The target is an archaeal phage tail assembly protein, or possibly one domain of it.

Target sequence: MSELDILVGKPMTKNIGGVELTLHPLTLEDFDVAVQAASDDDQVRAKGIIALVKRTLEKSYPNEKNLMKKIGLRYMADLVTFCLEVNGLSGETTPLEKGGDQQMKSDSQG

Starting antibody Fv, numbered sequentially along each chain: VH: EVQLVESGGGLIQPGGSLRLSCAASGLTFRSLFHHWVRQAPGKGLEWVSVLYLGVFTNYADSVKGRFTISRNNSKNTLYLQMNSLRAEDTAIYYCARFFSPERQSWGQGTLVTVSS VL: DIQMTQSPSSVSASVGDRVTITCRASQGIDDYLAWYQQKPGKAPQLLIYAASSLLSGVPPRFSGSGSGTDFTLTITSLQPEDFASYYCQQQDLVQGYTFGGGTKVEIK

Predicted structure:
């Protein structure tokens, strides 16, 4: 298992709102959220990105309760971009793999 | 490496409507914020609207209720629907895509002239 | 809506001069401020984000400072390619993305 430590993501630090935030990347256990955040469907993508932020904050600050209810909405742009960077989702991408047999949600128009 | 091209500008009478388009081509970074910014001839830049995370919108007070920002994902195209146009809406309209404050792409602009 | 008051509206200057441009927000915006350069017939180009962070490839003679409501762009030794218009933009998501009125830097 020590050879696999190279694949464990590193935390990153950024100042947001005058606060130094250190965020830890999610893992393969959160692949569902990564797929959602990369969706071509706007509503699925918005939910996926919000879930990505929520899980990243919970992993990084496990002793801080209800952060999603406390952090001001003005910081959402910075938090979203930072969470995407920490999780390796910030660059140019093809859509992430759909994973088996889901995501074929009906949609009226994207 | 994103290229943004606006279209749909032209001459229109006051009270009329136009729809601007902004087509993106090339490999794109994950754009989170889609903007329209305008510039009246000889004047400064004015922010018009943002669409972010695909579903959330905001508008400058001067255009709220008259302009609607939207996009078509399959065509990779951003739109600005402009209704009840006024002479003061005359401007070059730019589209812009931001991943973050420092990672931005801008189009070259399209001219809208609102005149009697 | 946040008002962004930018001054001066124009500056006549010579190559080698120091130019200072100020921008004031009507309410606090932390460091959510960008500076842009625009040349005639072109889209704006980002110079500085987060009030003081210089974009990669922008010459070090450009610097930004300030936080809260008062911000400054400084060009320490004006070069021929710096004659352009400059704009601040607040980037507080809730308040929109309001621009200052602009500063035209002209050759003396």
């Amino acid at each position: 298992m020590s050879e696999l430590d190279i694949l464990v993501g590193k935390p990153m630090t950024k100042n947001i709102g005058g606060v130094e935030l250190t965020l830890h990347p999610l893992t393969l256990e959160d692949f569902d959220v990564a797929v959602q955040a990369a969706s071509d469907d706007d509503q699925v993508r918005a939910k996926g990105i919000i879930a990505l932020v929520k899980r990243t904050l919970e992993k990084s600050y496990p002793n801080e309760k209800n952060l999603m209810k406390k952090i001001g909405l003005r910081y959402m742009a910075d938090l979203v971009t930072f969470c995407l960077e920490v999780n390796g989702l910030s660059g140019e991408t093809t859509p992430l793999e759909k994973g088996g047999d889901q995501q074929m949600k009906s949609d009226s128009q994207g | 490496e994103v290229q943004l091209v606006e279209s749909g500008g032209g001459l229109i009478q006051p009270g009329g409507s136009l729809r601007l388009s902004c087509a993106a081509s090339g490999l794109t970074f994950r754009s989170l914020f889609h903007h329209w910014v305008r510039q009246a001839p000889g004047k400064g830049l004015e922010w018009v609207s943002v669409l972010y995370l695909g579903v959330f919108t905001n508008y400058a007070d001067s255009v709220k209720g008259r302009f609607t920002i939207s996009r078509n994902n399959s065509k990779n195209t951003l739109y600005l629907q402009m209704n009840s146009l006024r002479a003061e809406d005359t401007a070059i309209y730019y589209c812009a895509r931001f991943f973050s404050p420092e990672r931005q792409s801008w189009g070259q602009g399209t001219l809208v002239t609102v005149s009697s | 809506d946040i008002q962004m008051t930018q001054s001066p509206s124009s500056v006549s200057a010579s190559v080698g001069d120091r130019v200072t441009i100020t921008c004031r927000a009507s309410q606090g915006i932390d460091d959510y401020l960008a500076w842009y350069q625009q040349k005639p017939g072109k889209a704006p180009q980002l110079l500085i984000y987060a009030a003081s962070s210089l974009l990669s490839g922008v010459p070090p003679r450009f610097s930004g400072s300030g936080s809260g409501t008062d911000f400054t762009l400084t060009i320490t030794s004006l070069q021929p390619e710096d004659f352009a218009s400059y704009y601040c933009q607040q980037q507080d998501l809730v308040q929109g993305y309001t621009f200052g009125g602009g500063t035209k830097v002209e050759i003396k």

All structures and binding outcomes described here are computed predictions, not measurements.

## Step 1: Heavy 99 and 102, light 32

The first changes are heavy Phe99His, heavy Glu102Asn and light Tyr32Phe. Phe99 grazes target Thr81, and Glu102 has no steady partner. Tyr32 packs against target Tyr75 and Asp78 and hydrogen-bonds to the latter.

The predicted effect is strongly negative, and the starting design remains the incumbent. No reliable pose emerges. Phenylalanine lacks the hydroxyl that can bond to Asp78, a plausible cost, though the changes cannot be separated.

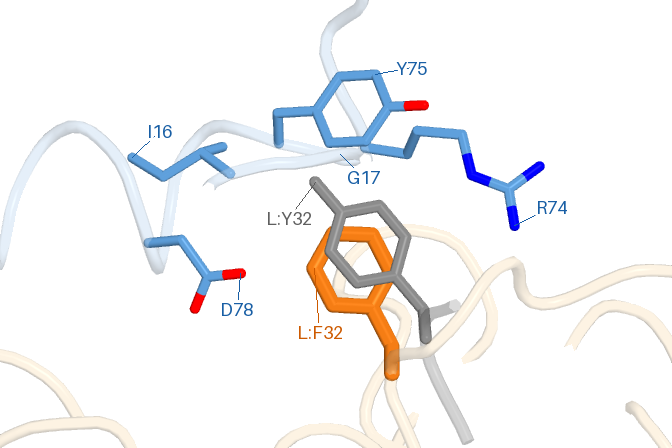
Light Tyr32Phe near target Arg74, Tyr75 and Asp78, with the old side chain gray, the new one orange and target residues blue. Only one of the repeated predictions is pictured each time, with dashes for its possible hydrogen bonds; the text goes by what most predictions agree on, which may be fewer bonds.

## Step 2: Heavy 27 and 29, light 32

Light Tyr32Phe returns with heavy Leu27Asn and Phe29Leu, which replace side chains resting on target Glu92.

Again the predicted effect is strongly negative, with no dependable pose. The missing hydroxyl is a shared suspect, but reduced nonpolar cover over Glu92 could also matter.

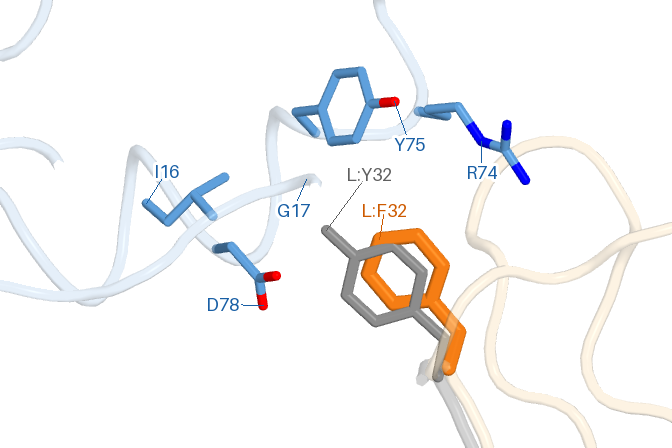
Light Tyr32Phe, overlaid on the earlier pose, near target Arg74, Tyr75 and Asp78.

## Step 3: Heavy 53, 55 and 99

This step combines heavy Leu53Tyr, Val55Ile and Phe99Leu. Leu53 lies against target Ile49 and Val80, Val55 against Asp42 and Gln43, and Phe99 at the edge of Thr81.

The incumbent survives a large negative predicted effect. The variant cannot be placed with confidence; larger side chains at 53 and 55 may crowd the target's helices.

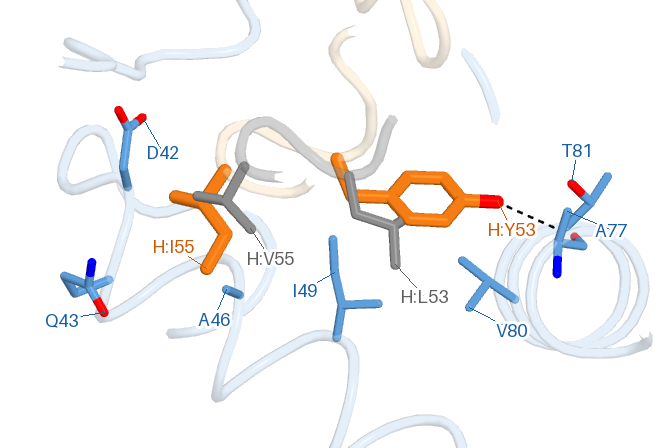
Heavy Leu53Tyr and Val55Ile near target Asp42, Gln43, Ile49 and Val80.

## Step 4: Heavy 28, 55 and 103

Heavy Thr28Arg, Val55Leu and Arg103Tyr come together. Thr28 brushes target Glu92 and Thr93, Val55 packs against Asp42 and Gln43, and Arg103 skims Ser90 and Gly91.

The predicted effect is sharply negative, and the pose is uncertain. Enlarging Val55 recurs from step 3, hinting at limited room there.

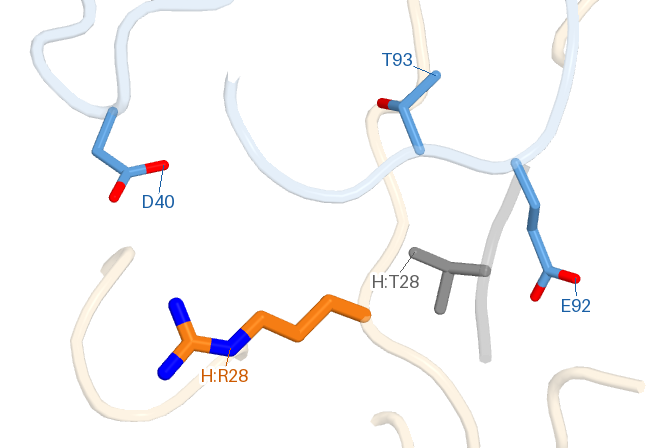
Heavy Thr28Arg, overlaid on the earlier pose, near target Asp40, Glu92 and Thr93.

## Step 5: Heavy 30 and 33, light 92

The changes are heavy Arg30Asn, heavy Phe33Tyr and light Asp92Trp. Arg30 hydrogen-bonds to target Thr93, Phe33 covers Ala77, and Asp92 forms a salt bridge with Arg74.

A strongly negative predicted effect follows, without a trustworthy pose. Tryptophan cannot balance Arg74's charge, and asparagine lacks arginine's reach; either may contribute.

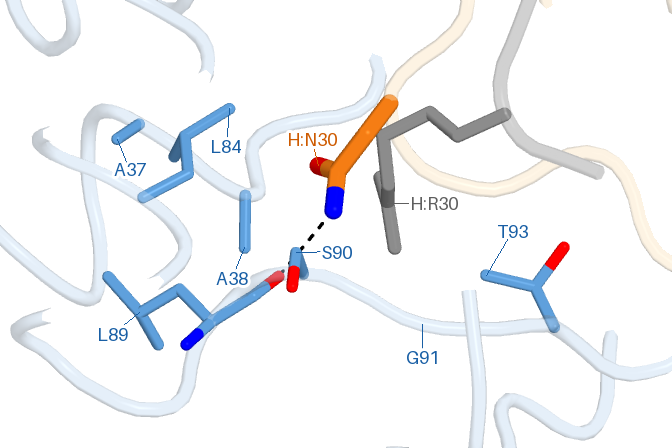
Heavy Arg30Asn near target Ala37, Ser90 and Thr93.

## Step 6: Heavy 30, 52 and 53

Heavy Arg30Thr, Tyr52Met and Leu53Lys alter residues that meet, respectively, target Thr93, Met76, and Ile49 with Val80.

The predicted effect is heavily negative, so the starting design stays. No pose is convincing. Lysine brings charge to a hydrophobic patch, a likely penalty, and position 30 is again shortened.

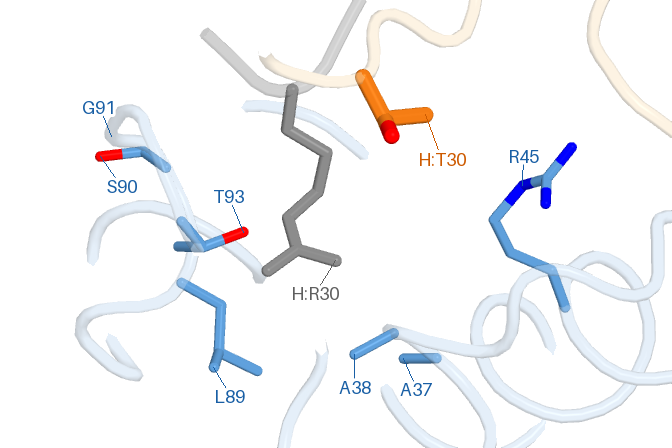
Heavy Arg30Thr, overlaid on the earlier pose, near target Ala37, Ser90 and Thr93.

## Step 7: Heavy 29 and 52, light 94

Heavy Phe29Tyr and Tyr52Phe accompany light Val94Trp. Phe29 rests on target Glu92, Tyr52 on Met76, and Val94 on Leu73 and Arg74.

The predicted effect is positive, and all three changes enter the incumbent. Trp94 packs against target Leu73 and Met76 and hydrogen-bonds to the Leu73 backbone. Phe52 now meets Ala77 and Val80, while Tyr29 only grazes the Ser90–Glu92 loop. Heavy Arg30 gains packing on target Leu84 and a backbone bond with Ser90, though light Leu93 leaves Met76. Tryptophan's broad ring and NH donor may suit this site, but the credit is shared.

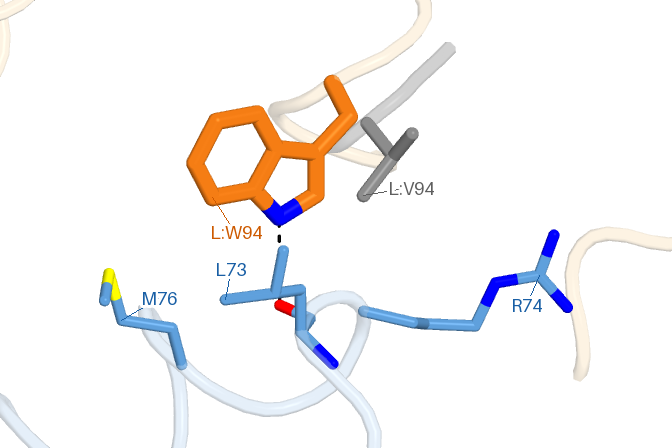
Light Val94Trp near target Leu73, Arg74 and Met76.

## Step 8: Heavy 29, light 32 and 92

Next come heavy Tyr29Asn, light Tyr32Leu and light Asp92Glu. Tyr29 skims the target's Ser90–Glu92 loop. Tyr32 packs against Arg74, Tyr75 and Asp78, bonding to the last, and Asp92 pairs with Arg74.

The incumbent holds, as the predicted effect is strongly negative. Glu92 of the light chain keeps the salt bridge, but Leu32 retains only Arg74 and Asn29 has no stable contact. Heavy Arg30 loses target Ala37, Leu84 and Ser90. Preserving the charge pair apparently cannot offset these losses.

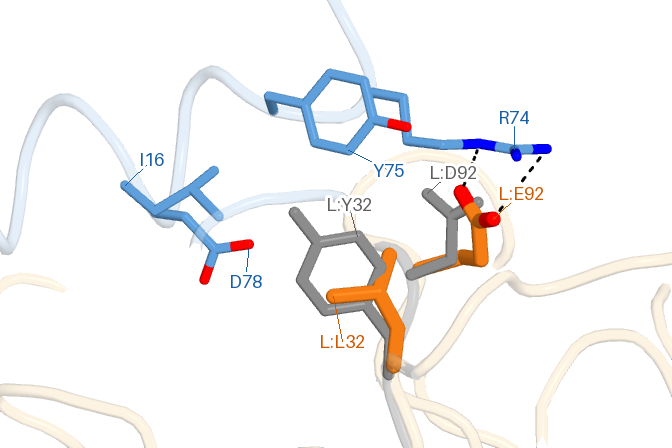
Light Tyr32Leu and Asp92Glu near target Arg74, Tyr75 and Asp78.

## Step 9: Heavy 32 and 33

Heavy Leu32Ser and Phe33Gln put polar groups in place of side chains lying on target Leu84 and Ala77, respectively.

The predicted effect is large and negative. The pose shifts: Ser32 has no steady partner, Gln33 merely brushes Ala77, and heavy Arg30 loses target Ala37 and Leu84. Lost hydrophobic packing is a likely cause.

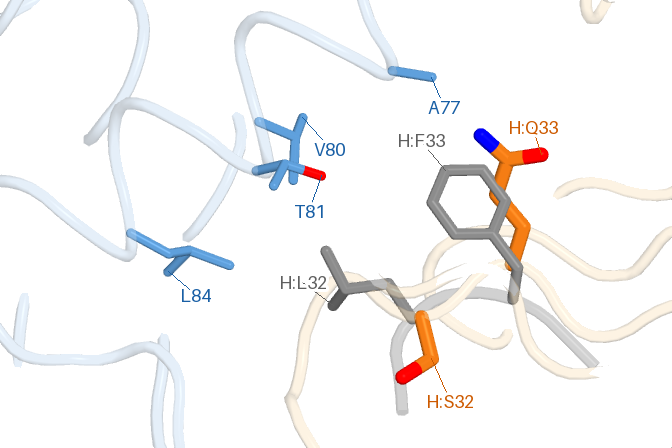
Heavy Leu32Ser and Phe33Gln near target Ala77, Val80, Thr81 and Leu84.

## Step 10: Heavy 29, light 94

Heavy Tyr29Phe is paired with light Trp94Gly. Tyr29 lightly touches target Ser90–Glu92, while Trp94 bonds to Leu73 and packs against it and Met76.

This pair has a strongly negative predicted effect. In a shifted pose, Phe29 regains target Glu92, Gly94 makes no lasting contact, and heavy Arg30 loses several partners. Since the starting design also has Phe29, removing the side chain at 94 seems the likelier cause.

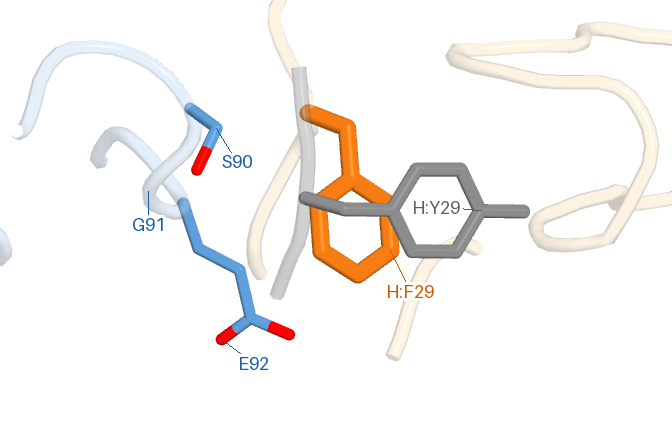
Heavy Tyr29Phe near target Ser90, Gly91 and Glu92.

## Step 11: Heavy 28 and 98

Heavy Thr28Arg returns, now with heavy Phe98Ser. Thr28 shares a backbone hydrogen bond with target Glu92; Phe98 has no steady target contact.

Here the predicted effect is positive, and both changes are carried forward. Arg28 keeps the backbone bond, and Ser98 remains out of contact. Heavy Tyr29 settles on target Ser90, and light Asp30 on Arg74. The changed residues' contacts do not explain the gain, but Arg28 is evidently acceptable in this setting, despite step 4.

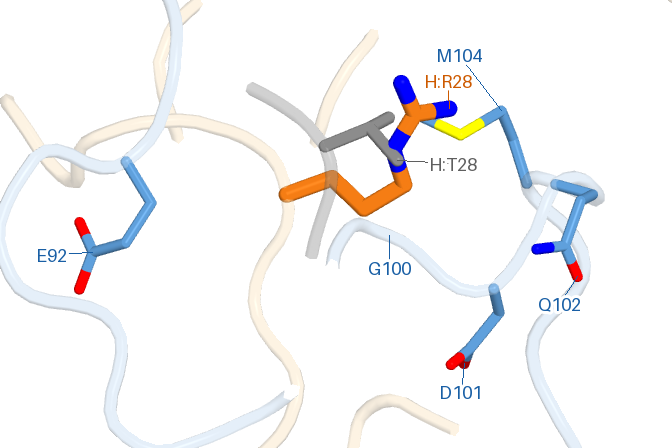
Heavy Thr28Arg near target Glu92, Asp101 and Gln102.

## Step 12: Heavy 28 and 29, light 28

The changes are heavy Arg28Leu, heavy Tyr29His and light Gly28His. Arg28 bonds through its backbone to target Glu92, Tyr29 rests on Ser90, and Gly28 makes a backbone bond to Arg74.

The predicted effect is negative, leaving the incumbent in place. Light His28 keeps its bond, but the pose moves. Heavy Leu28 disengages, His29 bonds to target Asp40 and Arg45, and heavy Arg30 loses Ala37, Leu84 and Leu89. The new bonds seem a poor exchange for the old.

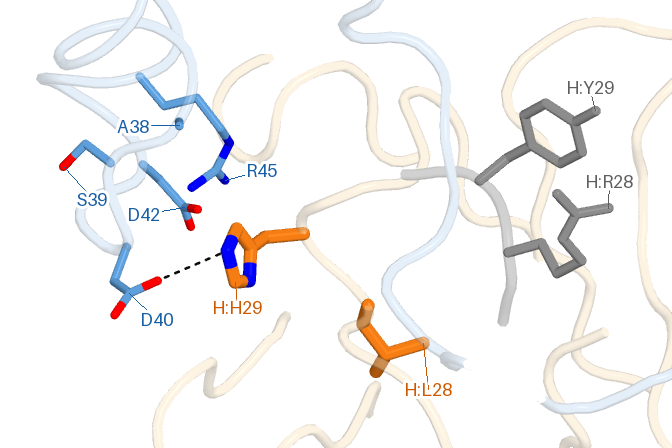
Heavy Tyr29His and Arg28Leu near target Asp40, Asp42 and Arg45, with the old binder overlaid on the new pose.

## Step 13: Heavy 28, 30 and 54

Heavy Arg28Glu, Arg30Tyr and Gly54Asn are introduced. Arg28 bonds to the backbone of target Glu92, and Gly54 grazes Asp42 and Arg45. Arg30 bonds to the backbones of Ala37, Leu89 and Ser90 and packs against Leu84.

The predicted effect is severely negative, with no credible pose. Tyrosine probably cannot reproduce arginine's network, and Glu28 may be repelled by target Glu92.

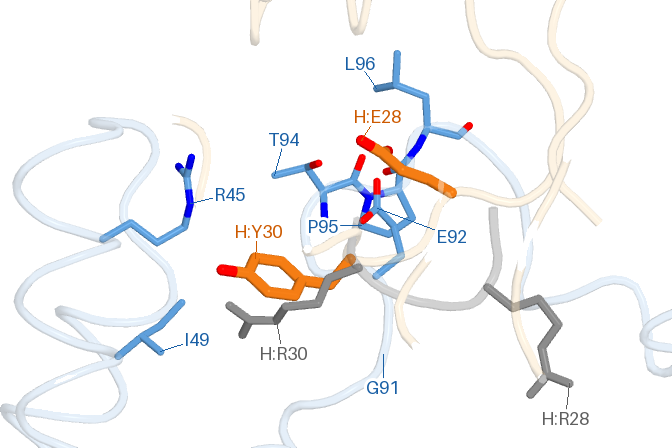
Heavy Arg30Tyr and Arg28Glu, overlaid on the earlier pose, near target Arg45, Gly91 and Glu92.

## Step 14: Heavy 29 and 54, light 94

Heavy Tyr29Phe and Gly54Phe join light Trp94Ala. Tyr29 lies on target Ser90, Gly54 skims Asp42 and Arg45, and Trp94 packs against and bonds to Leu73.

Together they have a strongly negative predicted effect. Phe54 packs against target Asp42, Arg45 and Ile49 in a shifted pose. However, Ala94 loses contact, Phe29 just reaches Thr93, and heavy Arg28 and Arg30 lose backbone bonds. Added packing apparently fails to compensate.

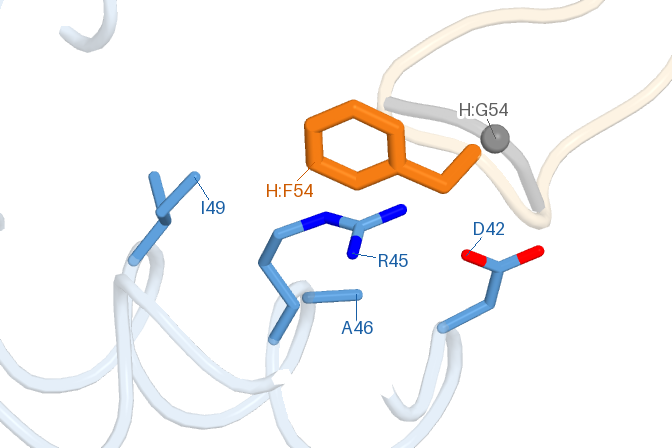
Heavy Gly54Phe near target Asp42, Arg45, Ala46 and Ile49.

## Step 15: Heavy 33, 57 and 58

Heavy Phe33Gln returns with Thr57Lys and Asn58Leu. Phe33 covers target Ala77; the other two have no steady target partners.

The predicted effect is positive, making this variant the incumbent. Gln33 only brushes Ala77, and Lys57 and Leu58 stay out of contact. As the pose shifts, heavy Leu32 takes up target Val80, which heavy Phe52 leaves, and light Asp92 adds packing on Arg74. The contacts offer no clear explanation, but tolerance of Gln33 points toward Leu32Ser as the problem in step 9.

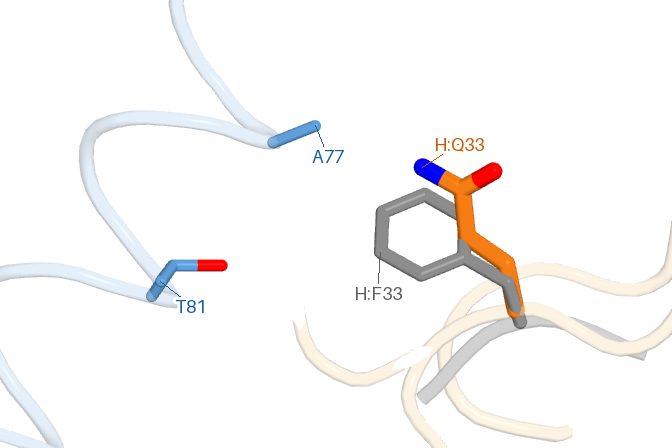
Heavy Phe33Gln near target Ala77 and Thr81.

## The resulting design

The best design comes from step 15. It carries heavy Thr28Arg, Phe29Tyr, Phe33Gln, Tyr52Phe, Thr57Lys, Asn58Leu and Phe98Ser, plus light Val94Trp. Relative to the start, the predicted effect is strongly positive, and the interface is modelled with confidence.

Its sequence: VH: EVQLVESGGGLIQPGGSLRLSCAASGLRYRSLQHHWVRQAPGKGLEWVSVLFLGVFKLYADSVKGRFTISRNNSKNTLYLQMNSLRAEDTAIYYCARSFSPERQSWGQGTLVTVSS VL: DIQMTQSPSSVSASVGDRVTITCRASQGIDDYLAWYQQKPGKAPQLLIYAASSLLSGVPPRFSGSGSGTDFTLTITSLQPEDFASYYCQQQDLWQGYTFGGGTKVEIK

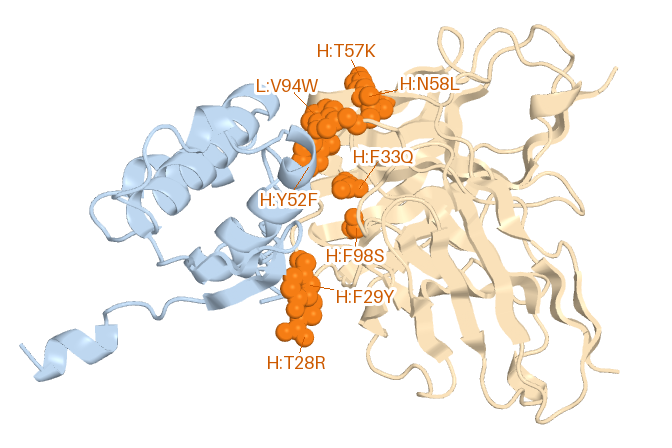
The whole final complex, with the target pale blue, the binder pale orange and side chains that differ from the start as orange spheres.

## What the predictions favor

Because changes always come in groups, these preferences are inferences. The predictions favor nonpolar side chains over the target's helices: heavy Leu32 on target Val80, Thr81 and Leu84, Leu53 on Ile49 and Val80, and Phe52 on Met76 and Ala77. Heavy Phe99 lies over target Thr81, Leu84 and Glu85, and compact Val55 fits beside Asp42 and Gln43.

Polar contacts surround this core. Heavy Arg30 supplies a long donor for the backbones of target Ala37 and Leu89, while heavy positions 28 and 30 bond backbone to backbone with target Glu92 and Ser90. On the light chain, the favored features are an acid at 92 for target Arg74, tyrosine at 32 for Asp78, and tryptophan at 94 for Leu73.

The predictions argue against replacing heavy Arg30 or light Tyr32, making heavy 32 or 53 polar, enlarging heavy 54 or 55, and shrinking light 94. New contacts appear to be of little value when they come with a loss of heavy Arg30's hold on the target backbone.